Minibinder design against cold shock-like protein CspA

A tryptophan sits among tyrosine, phenylalanine and lysine side chains on the strands of CspA, a cold shock-like protein from Anaplasmataceae. This surface is the target of a 65-residue minibinder. All complexes described here are modelled, and the binding outcomes are predictions drawn from them, not measurements.

Target sequence: MSQLVDGKAFYTGHVKWFSVEKGYGFICKDSSEGSKGSAMGHGEKDVFVHITSLQRSRIDNLREGQKVRYQLDENNGKVSAVNLEVLSE

Starting binder sequence: SMSAREREGFASIADNIRELIEGKRGVLSRAEFRRLAREWLANYAPYFPGLTEAEFEANVERIVQ

Predicted starting complex, target first:
Amino acid sequence: MSQLVDGKAFYTGHVKWFSVEKGYGFICKDSSEGSKGSAMGHGEKDVFVHITSLQRSRIDNLREGQKVRYQLDENNGKVSAVNLEVLSE
Amino acid sequence: SMSAREREGFASIADNIRELIEGKRGVLSRAEFRRLAREWLANYAPYFPGLTEAEFEANVERIVQ
């Protein structure tokens, strides 16, 4: 059993959109400076998320506006959100 | 063709790739850096079946600039 994360940080963001039909969507990443920038929007780039990451996290769908926690997976020249947890609606 | 939100999403992918490979800009030639950017971006192309060659290359250039 491995309880150790490989040292990669967890991020938070909110679901911009997700399509089960298309099998992917995007998360708008929260600012790294905490919650102080909420009035300005975040300005960060959207993070790609594939339906297989939802399936591995036992999530059926993501809905616009849901707050999520995730990690970034950087394998095979792809960057995507993995290890997802829905934190709030 | 791609919807506006899909085009925006693909551009965001390009921006993220740029951030991740930017450190190699000082090690790789410009041609090598472009090839790396193209390889990384191409991994996403199957998810965007309406993507044209021109749109793909514009986003490669977005990474390289």
């Amino acid at each position: 059993m491995s309880q150790l994360v490989d040292g990669k940080a967890f991020y938070t963001g909110h679901v911009k959109w997700f399509s089960v039909e298309k099998g992917y969507g995007f998360i708008c990443k929260d600012s790294s400076e905490g919650s102080k920038g909420s009035a300005m929007g975040h300005g960060e780039k959207d993070v790609f998320v594939h339906i297989t990451s939802l399936q591995r996290s036992r999530i059926d769908n993501l809905r616009e506006g849901q707050k999520v926690r995730y990690q970034l997976d950087e394998n095979n020249g792809k960057v995507s959100a993995v290890n997802l947890e829905v934190l709030s609606e | 063709s791609m919807s506006a939100r899909e085009r925006e999403g693909f551009a965001s992918i390009a921006d993220n790739i740029r951030e991740l490979i930017e450190g190699k800009r000082g090690v790789l030639s410009r041609a090598e850096f472009r090839r790396l950017a193209r390889e990384w971006l191409a991994n996403y192309a199957p998810y965007f079946p309406g993507l044209t060659e021109a749109e793909f290359e514009a986003n490669v250039e977005r990474i390289v600039q």

The binder meets the target with helix 1, helix 2 and a loop. Each design is compared with the template, the best binder so far, which is initially the starting sequence. Target residues are always labelled as such, and all others belong to the binder.

The first design is Ser12→His + Asn43→Asp. Ser12 in helix 1 rests against target Asp46, while Asn43 in helix 2 touches target Lys78 and hydrogen-bonds to the backbone of target Asn76. In this variant, the predicted interaction is greatly weakened. No reliable bound arrangement emerges. Histidine may be too bulky, and aspartate cannot donate a hydrogen bond as asparagine does.

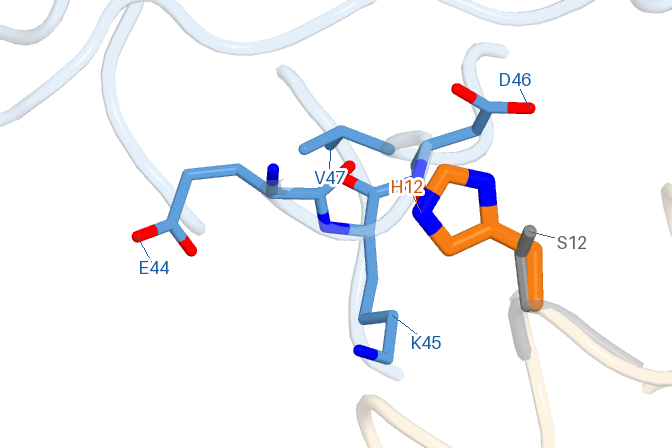
Ser12→His overlaid on the template's pose, with the old side chain gray, the new one orange, and target Glu44, Lys45, Asp46 and Val47 blue. These views use one predicted model apiece and draw its polar contacts as dashes; the discussion ignores those that don't recur across predictions.

Glu6→Val + Ser12→Asn changes the same serine along with Glu6 in helix 1, which lies against target Trp17, forms a salt bridge with target Lys22 and hydrogen-bonds to target Tyr24. The pair strongly disfavors predicted binding. The binder's placement becomes uncertain, possibly because valine cannot make glutamate's polar contacts, though asparagine may also fit poorly.

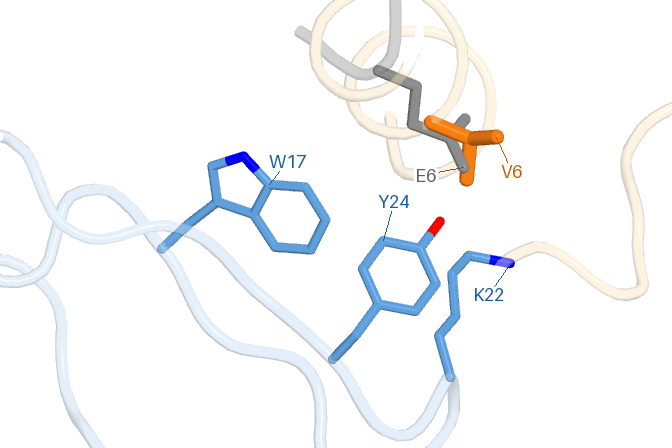
Glu6→Val beside target Trp17, Lys22 and Tyr24.

In Leu20→Gln + Tyr47→Phe, the helix 1 leucine touches target Glu74 and Val79. The helix 2 tyrosine meets target Tyr24, Phe48 and His50 and hydrogen-bonds to target Lys78. Computed affinity declines. Both new residues keep the packing, and Phe47 makes a backbone hydrogen bond to target Tyr24, but the bond to target Lys78 disappears. That loss, or glutamine's greater polarity, may be responsible.

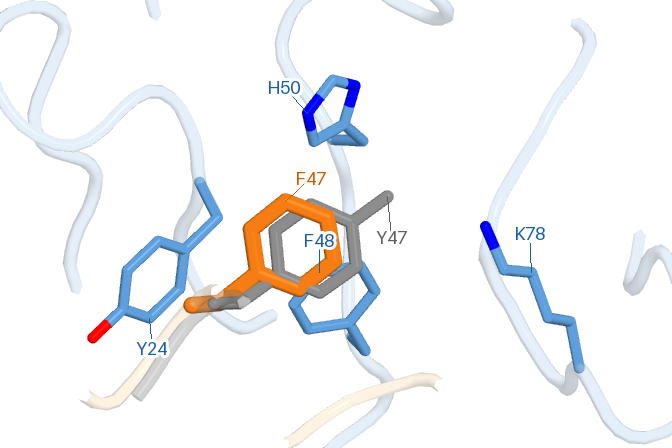
Tyr47→Phe among target Tyr24, Phe48, His50 and Lys78.

Glu6→Arg + Tyr44→Arg replaces the partner of target Lys22 and a helix 2 ring that lies on target Phe48 and Lys78 and hydrogen-bonds to the backbone of target Val79. This binder is predicted to fall far short of the template. It has no dependable docked position, plausibly because both arginines bring positive charge toward target lysines.

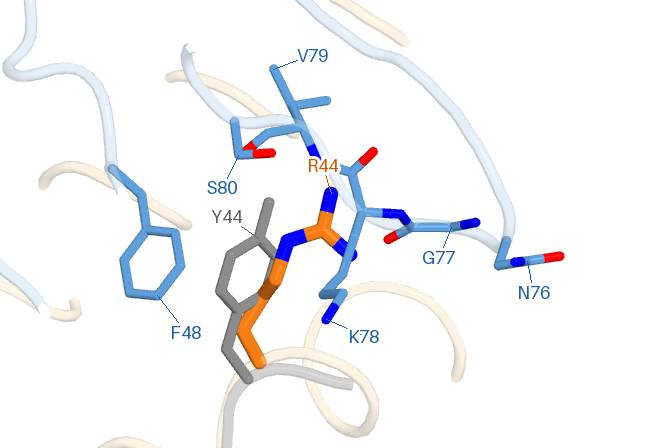
Tyr44→Arg overlaid on the template's pose near target Phe48, Lys78 and Val79.

Val27→Thr + Glu39→Arg alters residues in helices 1 and 2 that have no lasting contact with the target. The predicted effect on binding is about neutral, and the template stays. Neither new residue engages the target, which probably explains the tolerance.

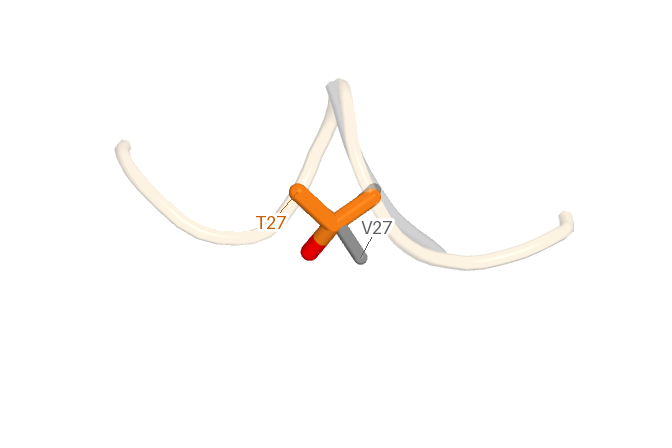
Val27→Thr, with no target residue close enough to draw.

Glu19→Asp + Trp40→Arg changes a helix 1 glutamate with no steady partner and a helix 2 tryptophan that covers target Gly77. The modelled interaction is roughly preserved, and neither swap is kept. Asp19 forms a salt bridge with target Lys45 and Arg40 still covers the glycine, while Leu20 loses touch with target Glu74. Gains and losses may cancel.

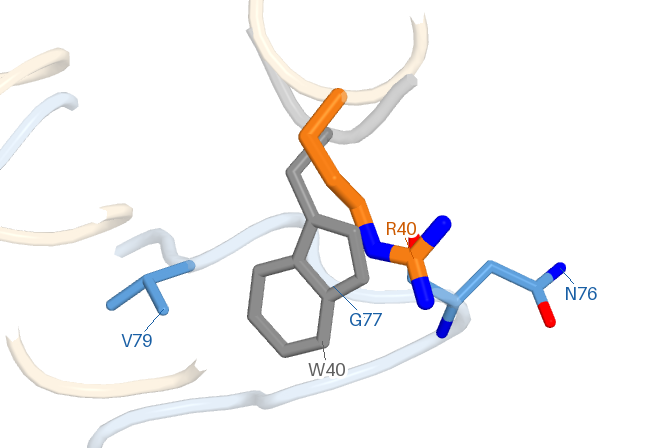
Trp40→Arg beside target Asn76, Gly77 and Val79.

Glu6→Trp + Asp15→Tyr removes two helix 1 acids, the first paired with target Lys22 and the second only grazing target Lys45. These swaps heavily disfavor computed binding. The complex cannot be modelled with confidence, suggesting that a large ring may not replace the polar contacts of Glu6, even among aromatic neighbors.

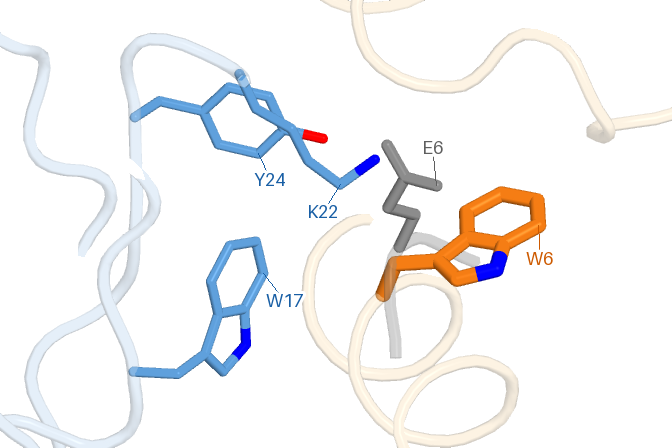
Glu6→Trp beside target Trp17, Lys22 and Tyr24.

Glu19→Asp + Tyr44→Trp shortens the unengaged glutamate and enlarges the ring lying on target Phe48 and Lys78. Predicted affinity improves, and this design becomes the template. Asp19 rests against target Lys45 in a salt bridge. Trp44 keeps the packing and hydrogen-bonds to the backbone of target Gly77 instead of target Val79, while Tyr47 leaves target Tyr24. The broader ring, the charge pair or both could supply the gain.

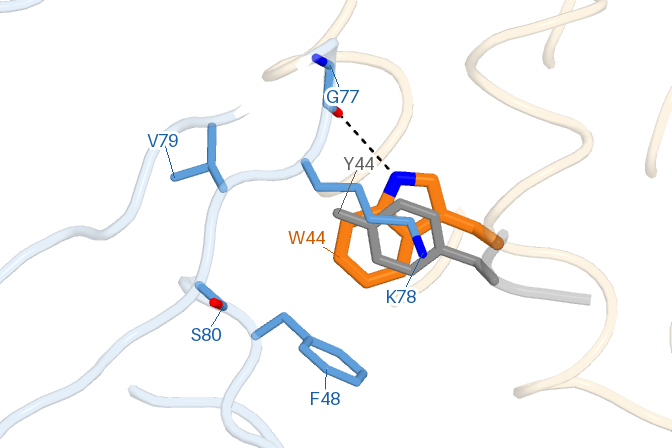
Tyr44→Trp among target Phe48, Gly77, Lys78 and Val79.

Ile13→Leu reshapes the helix 1 side chain that sits on target Phe26. This binder outperforms the template in predicted binding and replaces it. Leu13 touches the same ring, and Trp44 loses its hydrogen bond to target Gly77. These contacts do not explain the gain, although leucine's branching may fit the ring better.

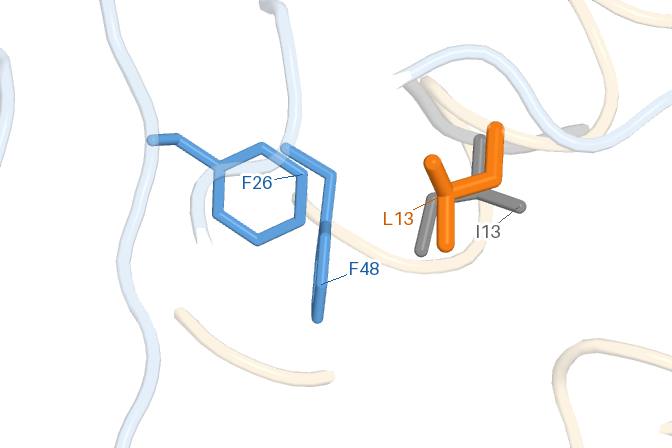
Ile13→Leu beside target Phe26 and Phe48.

Glu6→Asp + Leu13→Tyr shortens the acid beside target Trp17, Lys22 and Tyr24 and enlarges the residue on target Phe26. The expected effect on binding is strongly negative. No trustworthy pose is found. Aspartate may fail to reach its partners, or tyrosine may crowd the interface.

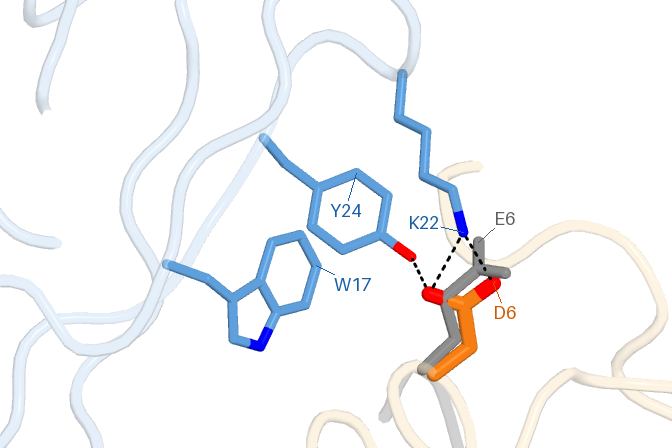
Glu6→Asp beside target Trp17, Lys22 and Tyr24.

Trp40→His + Trp44→Leu shrinks two helix 2 rings. In the template, Trp40 touches target Asn76 and Gly77, and Trp44 touches target Phe48, Lys78 and Val79. The modelled interaction is much weaker. His40 makes no steady contact, Leu44 only brushes the surface, and Asn43 comes off target Lys78. Binder Phe48 gains contact with target Phe48, apparently too little to offset the lost packing.

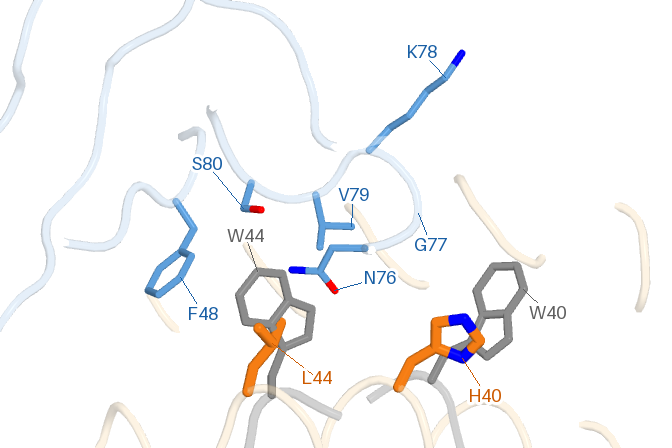
Trp40→His + Trp44→Leu near target Phe48, Asn76, Gly77, Lys78 and Val79.

Pro46→Glu changes a helix 2 residue with no persistent target contact. It has an essentially neutral influence on predicted binding and is not kept. Glu46 just reaches target Lys78, probably too loosely for the opposite charges to matter.

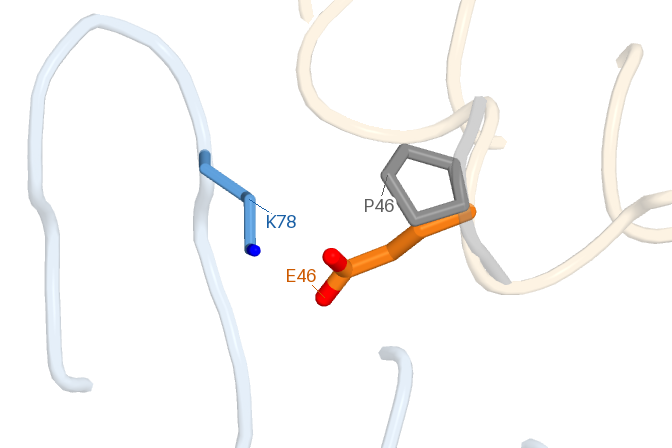
Pro46→Glu near target Lys78.

Arg5→Val replaces the helix 1 arginine lying against target Trp17. Computed affinity declines sharply. Valine still touches the ring, and Glu8 no longer sits near the like charge of target Asp46, so the contacts alone do not explain the drop. Arginine's long chain and flat, positive tip may engage tryptophan in a way that valine cannot.

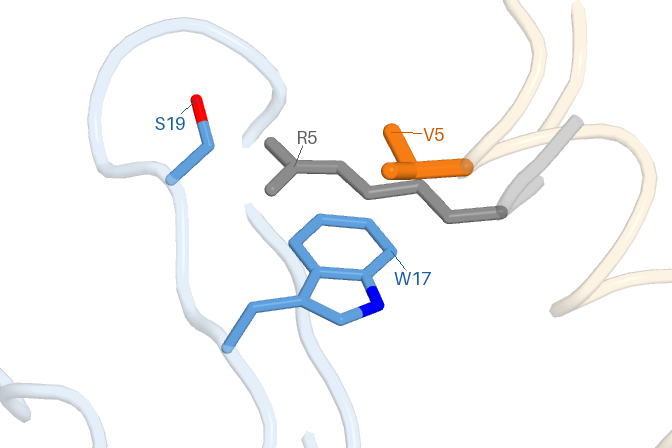
Arg5→Val beside target Trp17 and Ser19.

Ile17→Lys + Phe48→Asn changes a helix 1 residue that skims target Gly77 and the binder's loop phenylalanine, which rests on target Tyr24 and Phe26. This binder is predicted to underperform the template by a wide margin. Its position on the target is unresolved. Lost aromatic packing or a partly buried lysine could be the cause.

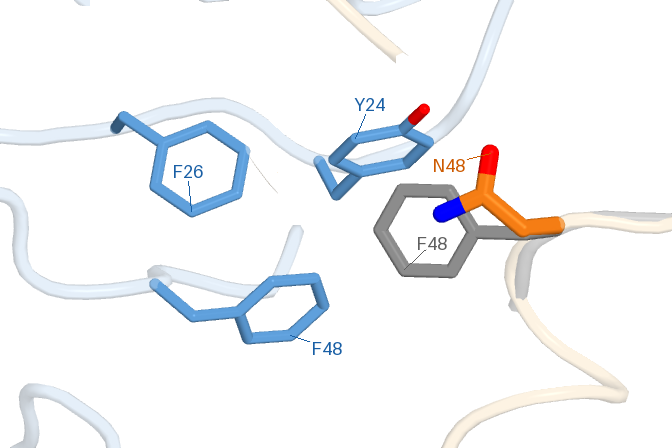
Binder Phe48→Asn overlaid on the template's pose near target Tyr24, Phe26 and Phe48.

Gly9→Ala + Trp44→Tyr adds a methyl group where helix 1 lightly touches target Phe26 and restores the original ring against target Phe48, Lys78 and Val79. The predicted effect is strongly negative, with no convincing complex. Because the starting binder docks with Tyr44, crowding by Ala9 is a reasonable suspicion, but that swap is not tested alone.

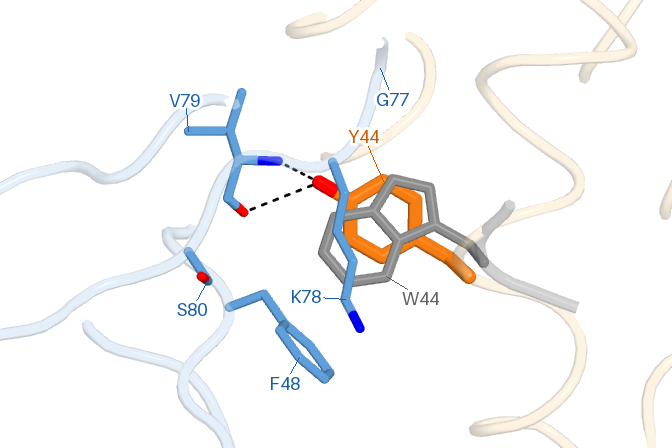
Trp44→Tyr among target Phe48, Gly77, Lys78 and Val79.

Ser12→Phe + Trp40→Arg replaces the serine, now hydrogen-bonded to target Asp46, and the ring over target Asn76 and Gly77. The computed interaction is greatly weakened, and the binder cannot be placed reliably. Arg40 is tolerated in an earlier pair, so phenylalanine's bulk and lack of a hydroxyl are the likelier problem.

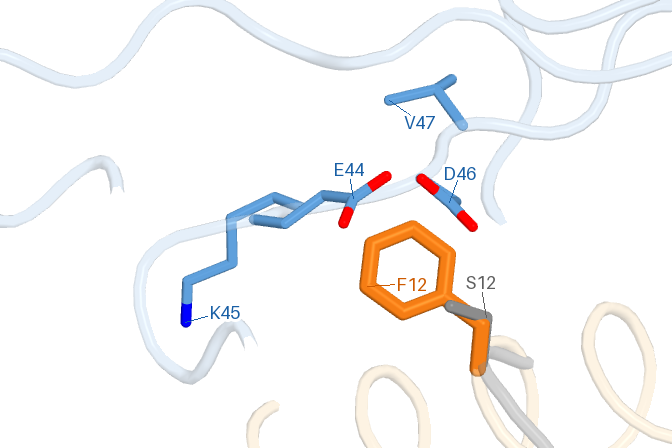
Ser12→Phe overlaid on the template's pose near target Glu44, Lys45, Asp46 and Val47.

In Glu8→Ala + Tyr47→Asp, the helix 1 glutamate forms a salt bridge with target Lys16 but also sits near negatively charged target Asp46. The tyrosine touches target Phe48 and His50 and hydrogen-bonds to target Lys78. The pair favors predicted binding, and both swaps enter the template. Ala8 has no steady contact, while Asp47 stays against target Phe48 and forms a salt bridge with target Lys78. Elsewhere, Glu6, Asn43 and binder Phe48 gain contacts as Leu20 and Trp40 lose some. Relieved repulsion and the new charge pair may both contribute.

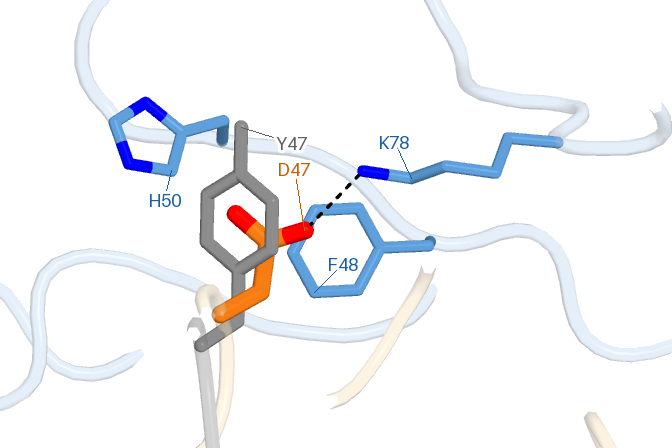
Tyr47→Asp beside target Phe48, His50 and Lys78.

Trp44→Val puts a short, branched side chain in place of the ring on target Phe48 and Lys78. Expected affinity falls steeply. No credible docking remains, probably because valine cannot span the surface that an aromatic ring covers.

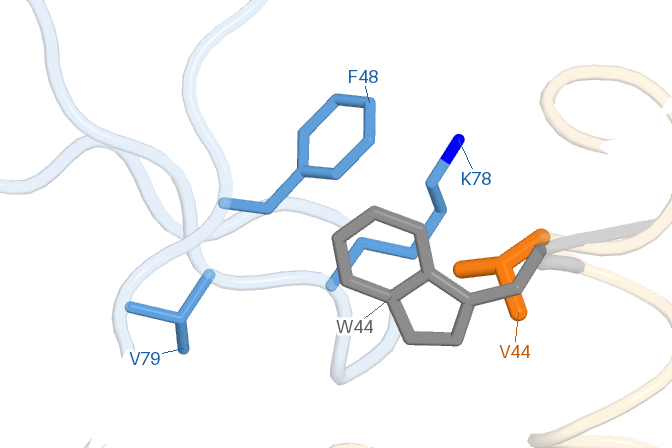
Trp44→Val beside target Phe48, Lys78 and Val79.

Arg5→Ala trims the arginine on target Trp17 to a methyl group. This binder underperforms the template in modelled binding. Alanine still touches the ring, and Asn16 gains contact with target Lys45. As with valine, simple contact seems a poor substitute for arginine's charge and reach.

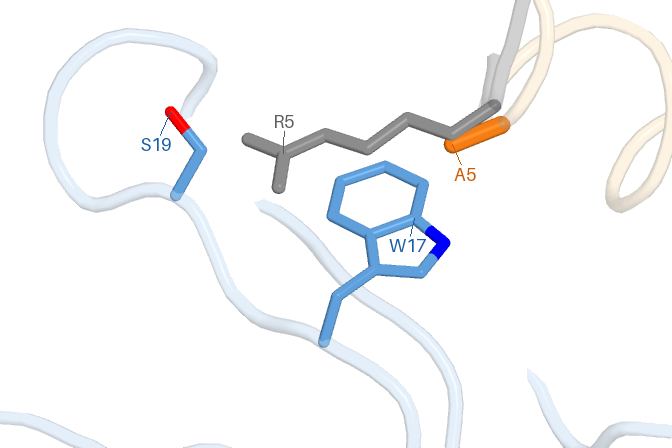
Arg5→Ala beside target Trp17 and Ser19.

The best design overall carries Glu8→Ala + Ile13→Leu + Glu19→Asp + Tyr44→Trp + Tyr47→Asp. It is predicted to bind far better than the starting binder, and its interface is modelled with confidence.

Final binder sequence: SMSARERAGFASLADNIRDLIEGKRGVLSRAEFRRLAREWLANWAPDFPGLTEAEFEANVERIVQ

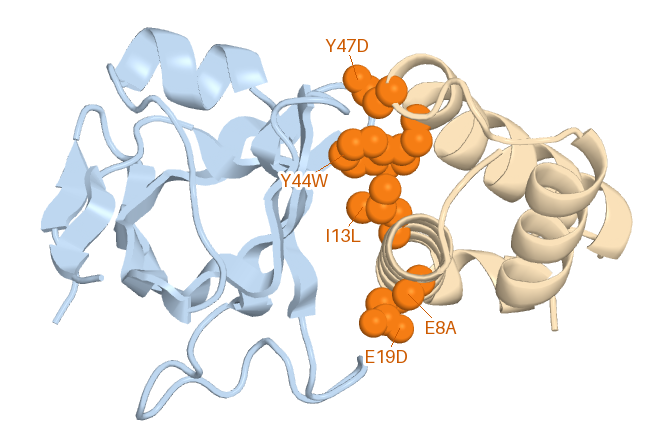
The whole final complex, with the target pale blue, the binder pale orange and the side chains that differ from the start as orange spheres.

The predictions favor a binder that covers the target's aromatic residues with well-fitted side chains: Arg5 on target Trp17, Leu13 on target Phe26, and a large ring such as Trp44 on target Phe48 and Lys78. Single swaps support the importance of these positions. Evidence from paired swaps also favors keeping binder Phe48 against target Tyr24 and Phe26.

Around that core, the predictions favor acids near the target's lysines, again on paired evidence: Glu6 beside target Lys22 and Tyr24, Asp19 at target Lys45, and Asp47 at target Lys78. A small Ser12 suits the space by target Asp46, while Asn16 and Asn43 hydrogen-bond to the target backbone. The predictions argue against small aliphatic residues at binder positions 5 and 44 and, less directly, against replacing Glu6, adding bulk at binder positions 9, 12 or 13, or bringing like charges together across the interface.